# Side-chain changes in a nanobody against ribonuclease P protein

The target was the ribonuclease P protein component from Eubacteriales.

Target sequence: MERLKKNYQYQYVYKNGVSASDKYFTVIAAKSGGGPRFGFSVSKKYGKAVARNRLRRRLKECCRLLSPCIRAGFAFVVIPHAPAEDFSEIKKSLTALFKRHKAWIGEECES

Starting nanobody, numbered sequentially along the chain: QVQLVESGGGLVQAGGSLRLSCAASGATYDVPTMTWFRQAPGKEREFVAAVNVILGTTTYLPSVKGRFTISRDNAKNTVYLQMSSLKPEDTAVYYCGGSKRFGIGPRIEYDYWGQGTQVTVSS

The two are predicted to dock like this:
């Protein structure tokens, strides 16, 4: 799984991206060359550093599992804004959001 | 599908204040960027202000900076334009807009527009 690592990559997605949201997450998608890339923006208001780092790890793992089902040519930023503690809820929500971005590439990936 | 309804326009004397409101309804989760534009008779629409409601970032037309404030009440899905120190050149129809784009500014594509509300500033 490729990741956004530098601030200018996040700013590119913020400036050029289109958002899709549900009650748990906003996913911003911007066209970008290469394979799908993922960034994670967890606000300090979410909690202390340990809680934020745990959430980042869960989001990274979920996006790693979904990445083979996601179309190349996009950079994404995932922004949590409500508690979603169950991994299956995270996966279901993010899958639906990637589908709304027209970034999902196959039905076989839903299992 | 998002519907935007402006209110709060009217006649005000120069130096006065007015607060415009834009109530959003529908699939508002997908509209991170809200804006105000204005159009005076015989002129093109002019960007006034924008806010990204997730990050809280704002930007303003330079001629209104310090006089106008854009804000949002998330509980009401409403964006406000607080206008102070009004001048006759602020006279225009003010339009609320919304964008699925995450960026803010005059050149992004806006997907939704309200009907407009008239602001008239008398000298």
């Amino acid at each position: 799984m490729e990741r956004l690592k530098k601030n200018y990559q996040y700013q590119y997605v913020y400036k050029n991206g289109v958002s899709a949201s549900d009650k748990y997450f906003t996913v911003i998608a911007a066209k970008s060359g290469g394979g799908p890339r993922f960034g994670f923006s967890v606000s300090k208001k979410y909690g202390k550093a340990v809680a934020r780092n745990r959430l980042r790890r869960r989001l990274k793992e979920c996006c790693r599992l979904l990445s083979p089902c996601i179309r190349a040519g996009f950079a994404f930023v995932v922004i949590p804004h409500a508690p979603a503690e169950d991994f299956s809820e995270i996966k279901k929500s993010l899958t639906a959001l990637f589908k709304r971005h027209k970034a999902w590439i196959g039905e076989e990936c839903e299992s | 599908q998002v519907q935007l309804v402006e209110s709060g326009g009217g006649l005000v004397q120069a130096g006065g204040s007015l607060r415009l409101s834009c109530a959003a309804s529908g699939a508002t989760y997908d509209v991170p960027t809200m804006t105000w534009f204005r159009q005076a008779p015989g002129k093109e629409r002019e960007f006034v202000a924008a806010v990204n409601v997730i990050l809280g970032t704002t930007t303003y037309l330079p001629s209104v900076k310090g006089r106008f404030t854009i804000s949002r009440d998330n509980a009401k899905n409403t964006v406000y334009l607080q206008m102070s120190s009004l001048k006759p050149e602020d006279t225009a129809v003010y339009y609320c807009g919304g964008s699925k784009r995450f960026g803010i500014g005059p050149r992004i594509e806006y997907d939704y527009w309200g009907q407009g509300t008239q602001v008239t500033v008398s000298s």

All structures and effects on binding were computed rather than measured, and they may be mistaken.

## L55V

The first mutant carried L55V in CDR2, and its predicted binding was reduced. Leu55 of the nanobody had rested against Tyr14, on a helix of the target, whereas the valine mutant could not be placed on the target with confidence. Valine is also hydrophobic, but it is one carbon smaller and branches closer to the backbone, so it may have fallen short of the tyrosine ring. The starting design remained the template, the best design so far and the basis for the next change.

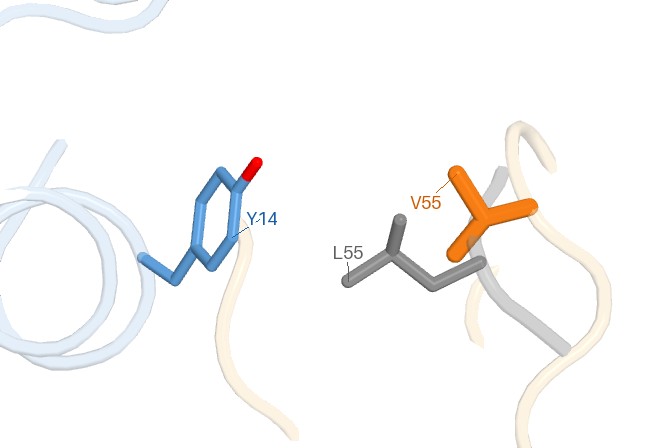
L55V beside target Tyr14, with the old side chain in gray, the new one in orange and target residues in blue. Dashes in these pictures mark polar contacts in a single prediction; only those that persist from model to model count as bonds in the text.

## R101Y/F102D

Changing two adjacent CDR3 residues, R101Y/F102D, was predicted to impair binding. In the template, Arg101 lay against target Val18. Phe102 contacted target Tyr14, Ile28 and Ile79, while its backbone formed a hydrogen bond with that of Gly17. The mutant had no reliable binding mode. Placing a charged aspartate among these largely nonpolar side chains was probably costly, although its effect could not be separated from that of Tyr101. Neither change was kept.

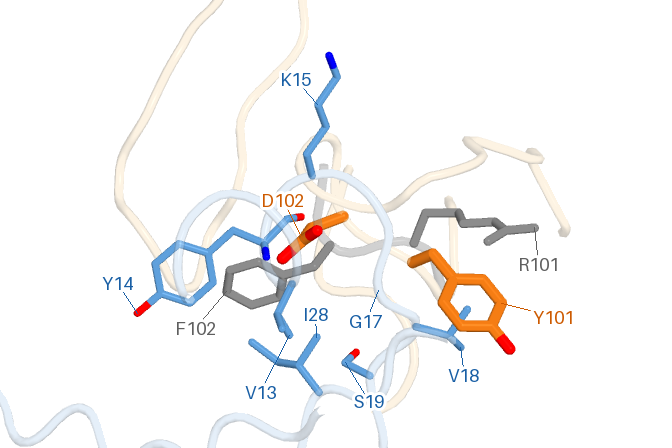
R101Y/F102D laid onto the template's pose, with target Val13, Tyr14, Lys15, Gly17, Val18, Ser19 and Ile28.

## D30H/P32F

Predicted binding was also reduced by D30H/P32F in CDR1. Asp30 had made a salt bridge with target Arg100 and a hydrogen bond to the backbone of Ser21, and Pro32 had sat against Ser19. The position of the mutant on the target was uncertain. Histidine lacks the negative charge needed for the salt bridge, and phenylalanine replaces a compact, loop-stiffening residue with a bulky one. Either change could have been responsible, and both were discarded.

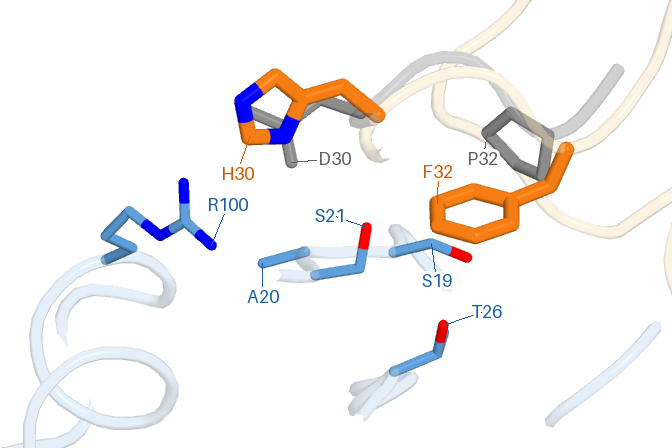
D30H/P32F with target Ser19, Ala20, Ser21, Thr26 and Arg100.

## L55F

The CDR2 change L55F was predicted to improve binding. Where leucine had touched only target Tyr14, phenylalanine kept that contact and also reached Ile79 on a target strand. The broader ring apparently bridged the two residues, covering more of the nonpolar patch on which the nanobody's Phe102 also rested. This mutant became the template.

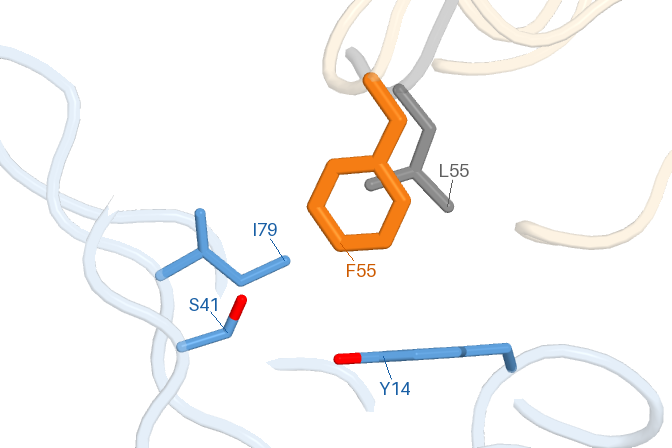
L55F with target Tyr14, Ser41 and Ile79.

## F55Y

With F55Y, predicted binding was greatly reduced. The fit of Phe55 against target Tyr14 and Ile79 gave way to a complex that could not be modelled reliably. Tyrosine differs only by a hydroxyl group, which lengthens the side chain and needs a hydrogen-bonding partner when buried. The site may have lacked either the room or the partner. Phe55 was retained.

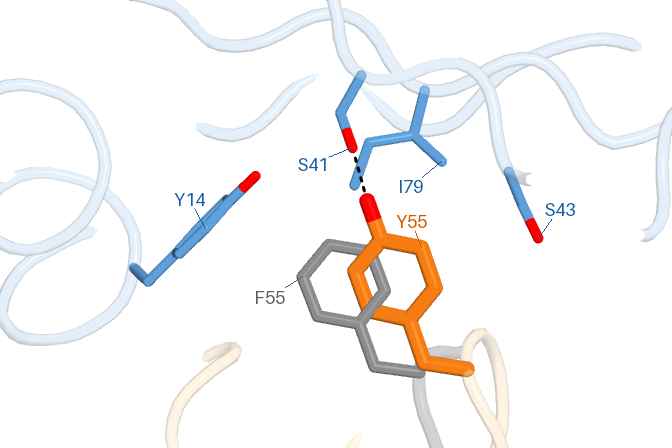
F55Y with target Tyr14, Ser41, Ser43 and Ile79.

## F102N

Changing CDR3 by F102N was predicted to impair binding severely. Phe102 had lain among target Tyr14, Ile28 and Ile79, and no dependable arrangement emerged with asparagine in its place. A small polar amide is a poor match for such neighbors, because it covers little surface and gives up hydrogen bonds to water on burial. The template was unchanged.

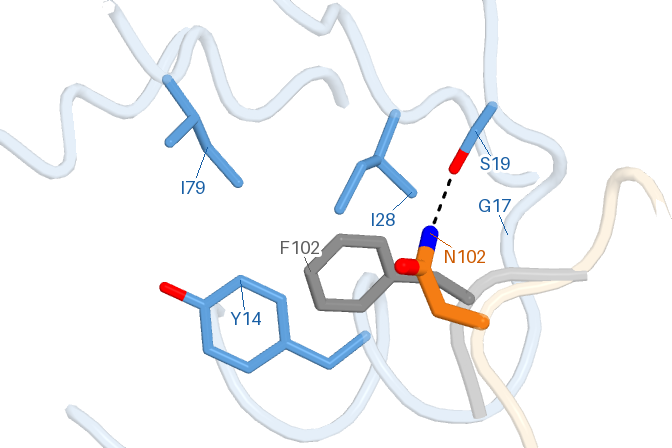
F102N with target Tyr14, Gly17, Ser19, Ile28 and Ile79.

## F102V

The next mutant, F102V, showed a large fall in predicted binding. Its placement on the target was uncertain even though the side chain remained nonpolar. Valine was probably too short to span Tyr14, Ile28 and Ile79 as the ring had done, which suggested that hydrophobic character alone was insufficient here. Phe102 stayed.

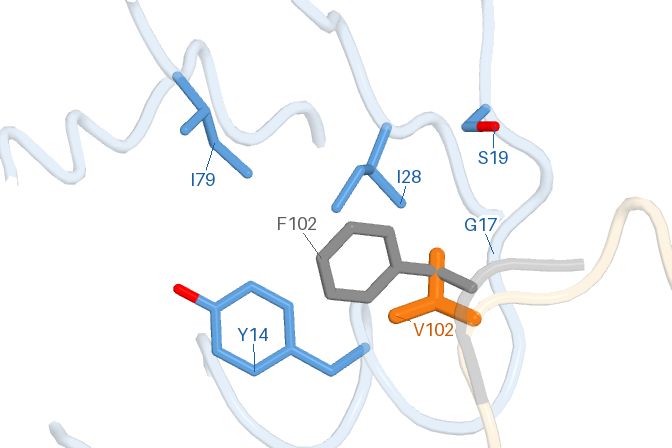
F102V with target Tyr14, Gly17, Ser19, Ile28 and Ile79.

## I54Y

In CDR2, I54Y was predicted to impair binding strongly. Ile54 had leaned on target Ile79, a pairing of two aliphatic side chains, but the tyrosine mutant found no convincing position. A long ring with a polar tip may have crowded this part of the interface, although the neighboring position 55 had accommodated phenylalanine. The change was not carried forward.

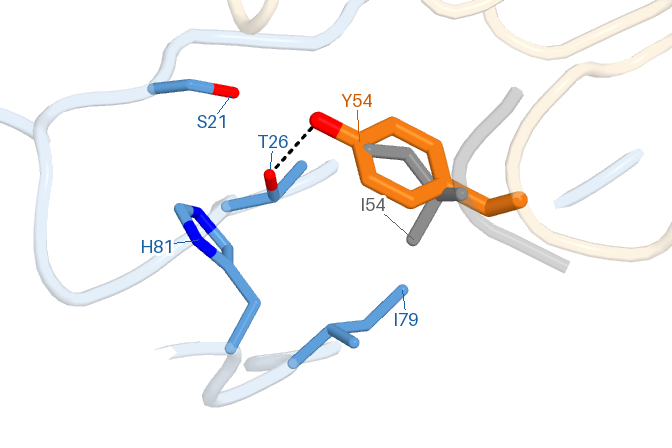
I54Y with target Ser21, Thr26, Ile79 and His81.

## F102L

Predicted binding dropped sharply with F102L. Leucine comes closer to phenylalanine in size than valine does, yet the contacts with target Tyr14, Ile28 and Ile79 were again replaced by an uncertain model. Taken together, the changes at position 102 suggested that the site depended on the size and flat shape of an aromatic ring. The template kept Phe102.

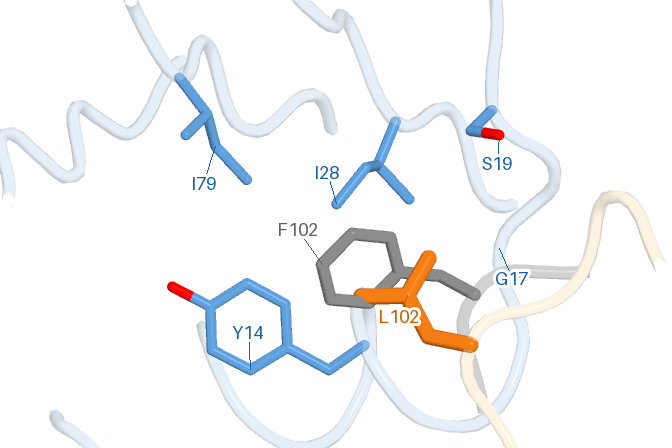
F102L with target Tyr14, Gly17, Ser19, Ile28 and Ile79.

## Y29T/D30I

The CDR1 pair Y29T/D30I was predicted to improve binding. Tyr29 had rested on target Ser21 and hydrogen-bonded to it through the nanobody backbone, whereas Thr29 used its side chain to bond to the backbone of Ser21. At position 30, aspartate's hydrogen bond to Ser21 and salt bridge to target Arg100 disappeared, and isoleucine instead nestled against Ser21 and His81. Elsewhere, the nanobody's Ile54 gained a contact with target Thr26, and Pro32 lost its contact with Ser19.

The two residues had in effect exchanged roles, with position 29 now supplying the side-chain hydrogen bond and position 30 the packing. Exposed salt bridges often contribute little because water competes for both charges, which may explain why this one was dispensable. The gain could not be assigned to either change alone, and both entered the template.

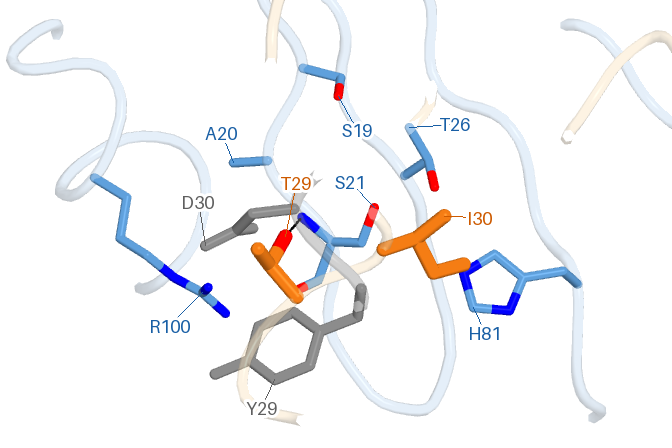
Y29T/D30I with target Ser19, Ala20, Ser21, Thr26, His81 and Arg100.

## I30M

On the new template, I30M greatly reduced predicted binding. Ile30 had fitted against target Ser21 and His81, but no trustworthy complex was obtained with methionine. Although similar in volume, methionine is longer, unbranched and more flexible, so the compact shape of isoleucine probably mattered. Ile30 was kept.

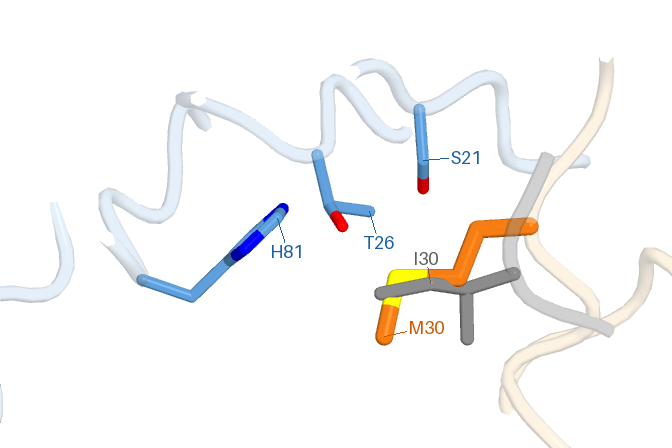
I30M with target Ser21, Thr26 and His81.

## F55L

Restoring the original CDR2 residue by F55L was predicted to impair binding. Unlike Phe55, which spanned target Tyr14 and Ile79, Leu55 made no persistent contact with the target. The nanobody's Ile30 also lost touch with target His81, hinting that the ring helped to seat CDR1 as well. Phenylalanine had now been favored over leucine in two backgrounds, and it remained in the template.

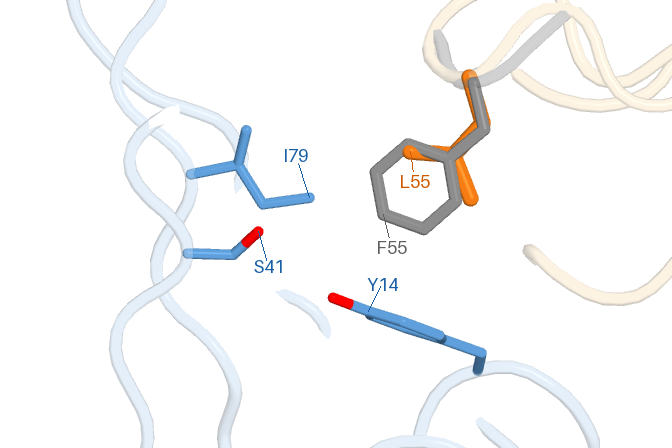
F55L with target Tyr14, Ser41 and Ile79.

## F55E

For F55E, predicted binding was much reduced. The mutant could not be positioned with any certainty. Glutamate removed the ring from target Tyr14 and Ile79 and offered a carboxylate in its place. The target is rich in lysine and arginine, but its overall positive charge was unlikely to compensate for an acid on this nonpolar patch. The change was rejected.

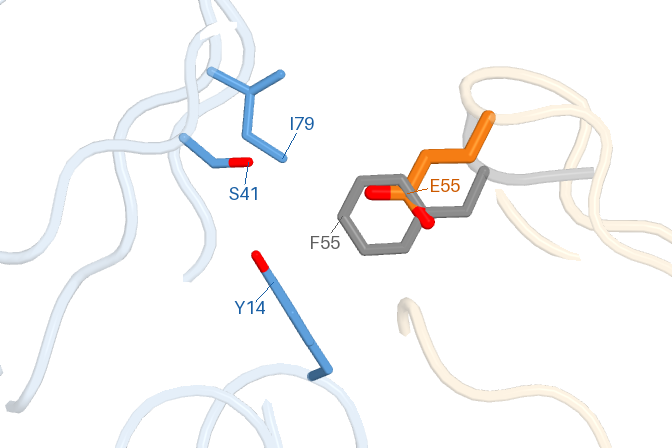
F55E with target Tyr14, Ser41 and Ile79.

## K100L

The CDR3 change K100L was predicted to improve binding. Both Lys100 and Leu100 of the nanobody hydrogen-bonded to target Ser19 through their backbones, including a backbone-to-backbone bond. No contact was gained, and the neighboring Arg101 lost a hydrogen bond to the backbone of target Asn16. The contacts therefore did not explain the result. Removing a positive charge near a basic target may have helped, or leucine may have steadied the loop. The mutant became the template.

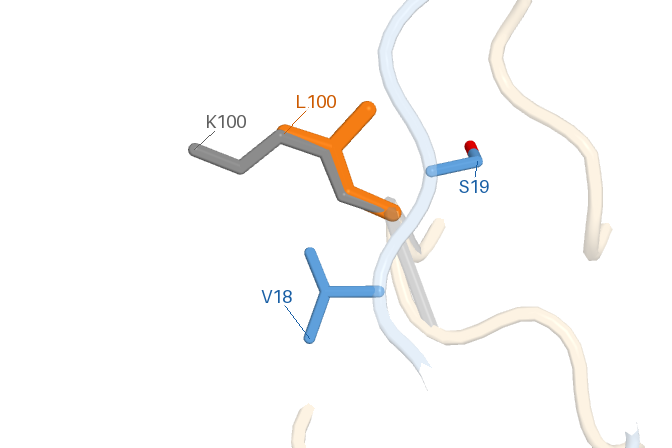
K100L with target Val18 and Ser19.

## I30D/F55L

Returning two positions to their starting residues, I30D/F55L, was predicted to impair binding markedly. The changes removed Ile30 from target Ser21 and His81 and Phe55 from Tyr14 and Ile79, and the resulting complex was poorly defined. F55L alone had caused a smaller predicted loss in an earlier template, so Asp30 may have added to the damage, but it was not tested separately. Neither reversion was adopted.

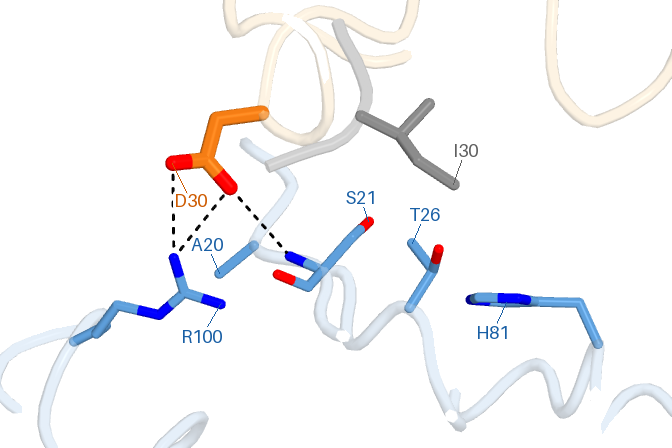
The I30D change of the I30D/F55L mutant, with target Ala20, Ser21, Thr26, His81 and Arg100.

## T29I

Predicted binding was reduced by T29I in CDR1. Thr29 had hydrogen-bonded to the backbone of target Ser21, whereas Ile29 only grazed that residue. Both side chains branch at the beta carbon, but isoleucine has no hydroxyl, so the missing hydrogen bond was the likely cause. Thr29 was retained.

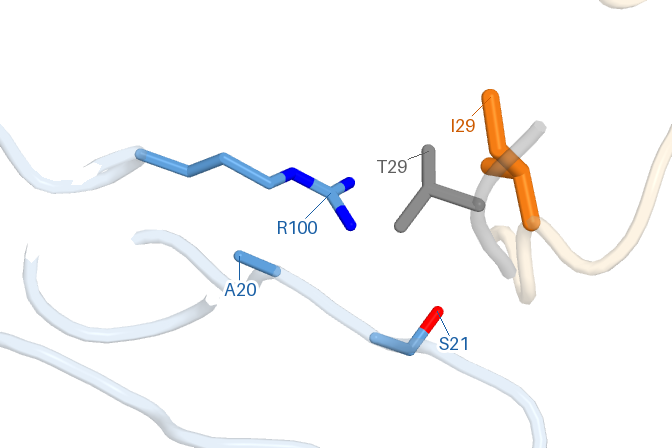
T29I with target Ala20, Ser21 and Arg100.

## The design with Y29T/D30I/L55F/K100L

The best design was the template carrying Y29T/D30I/L55F/K100L. Its predicted binding was greatly improved over that of the starting nanobody, and its interface was modelled with confidence.

Final sequence: QVQLVESGGGLVQAGGSLRLSCAASGATTIVPTMTWFRQAPGKEREFVAAVNVIFGTTTYLPSVKGRFTISRDNAKNTVYLQMSSLKPEDTAVYYCGGSLRFGIGPRIEYDYWGQGTQVTVSS

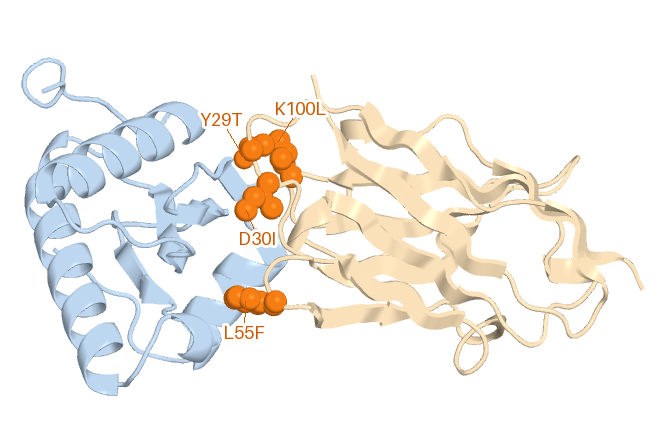
The whole final complex, with the target in pale blue, the nanobody in pale orange and the side chains that differ from the start as orange spheres.

## What the predictions favored

Above all, the predictions favored covering the target's nonpolar patch of Tyr14, Ile28 and Ile79 with phenylalanines at nanobody positions 55 and 102, flanked by Ile54 against Thr26 and Ile79. Every smaller, polar or charged replacement tried for either ring reduced predicted binding, as did tyrosine at position 54 or 55.

In CDR1, they favored a small hydrogen-bonding threonine at position 29 for the backbone of target Ser21, together with a branched isoleucine at position 30 against Ser21 and His81. Isoleucine at 29 and methionine at 30 were disfavored, and the salt bridge to target Arg100 was not required. Pro32 again touched target Ser19 in the final model.

In CDR3, the favored design joined the backbones of Leu100, Phe102 and Gly103 by hydrogen bonds to those of target Ser19, Gly17 and Tyr14, respectively, while Arg101 rested on Val18. Leucine was preferred to lysine at position 100, for reasons that remained uncertain. The nanobody's framework Arg72 lay near target Lys45, a possible repulsion that no mutant tested.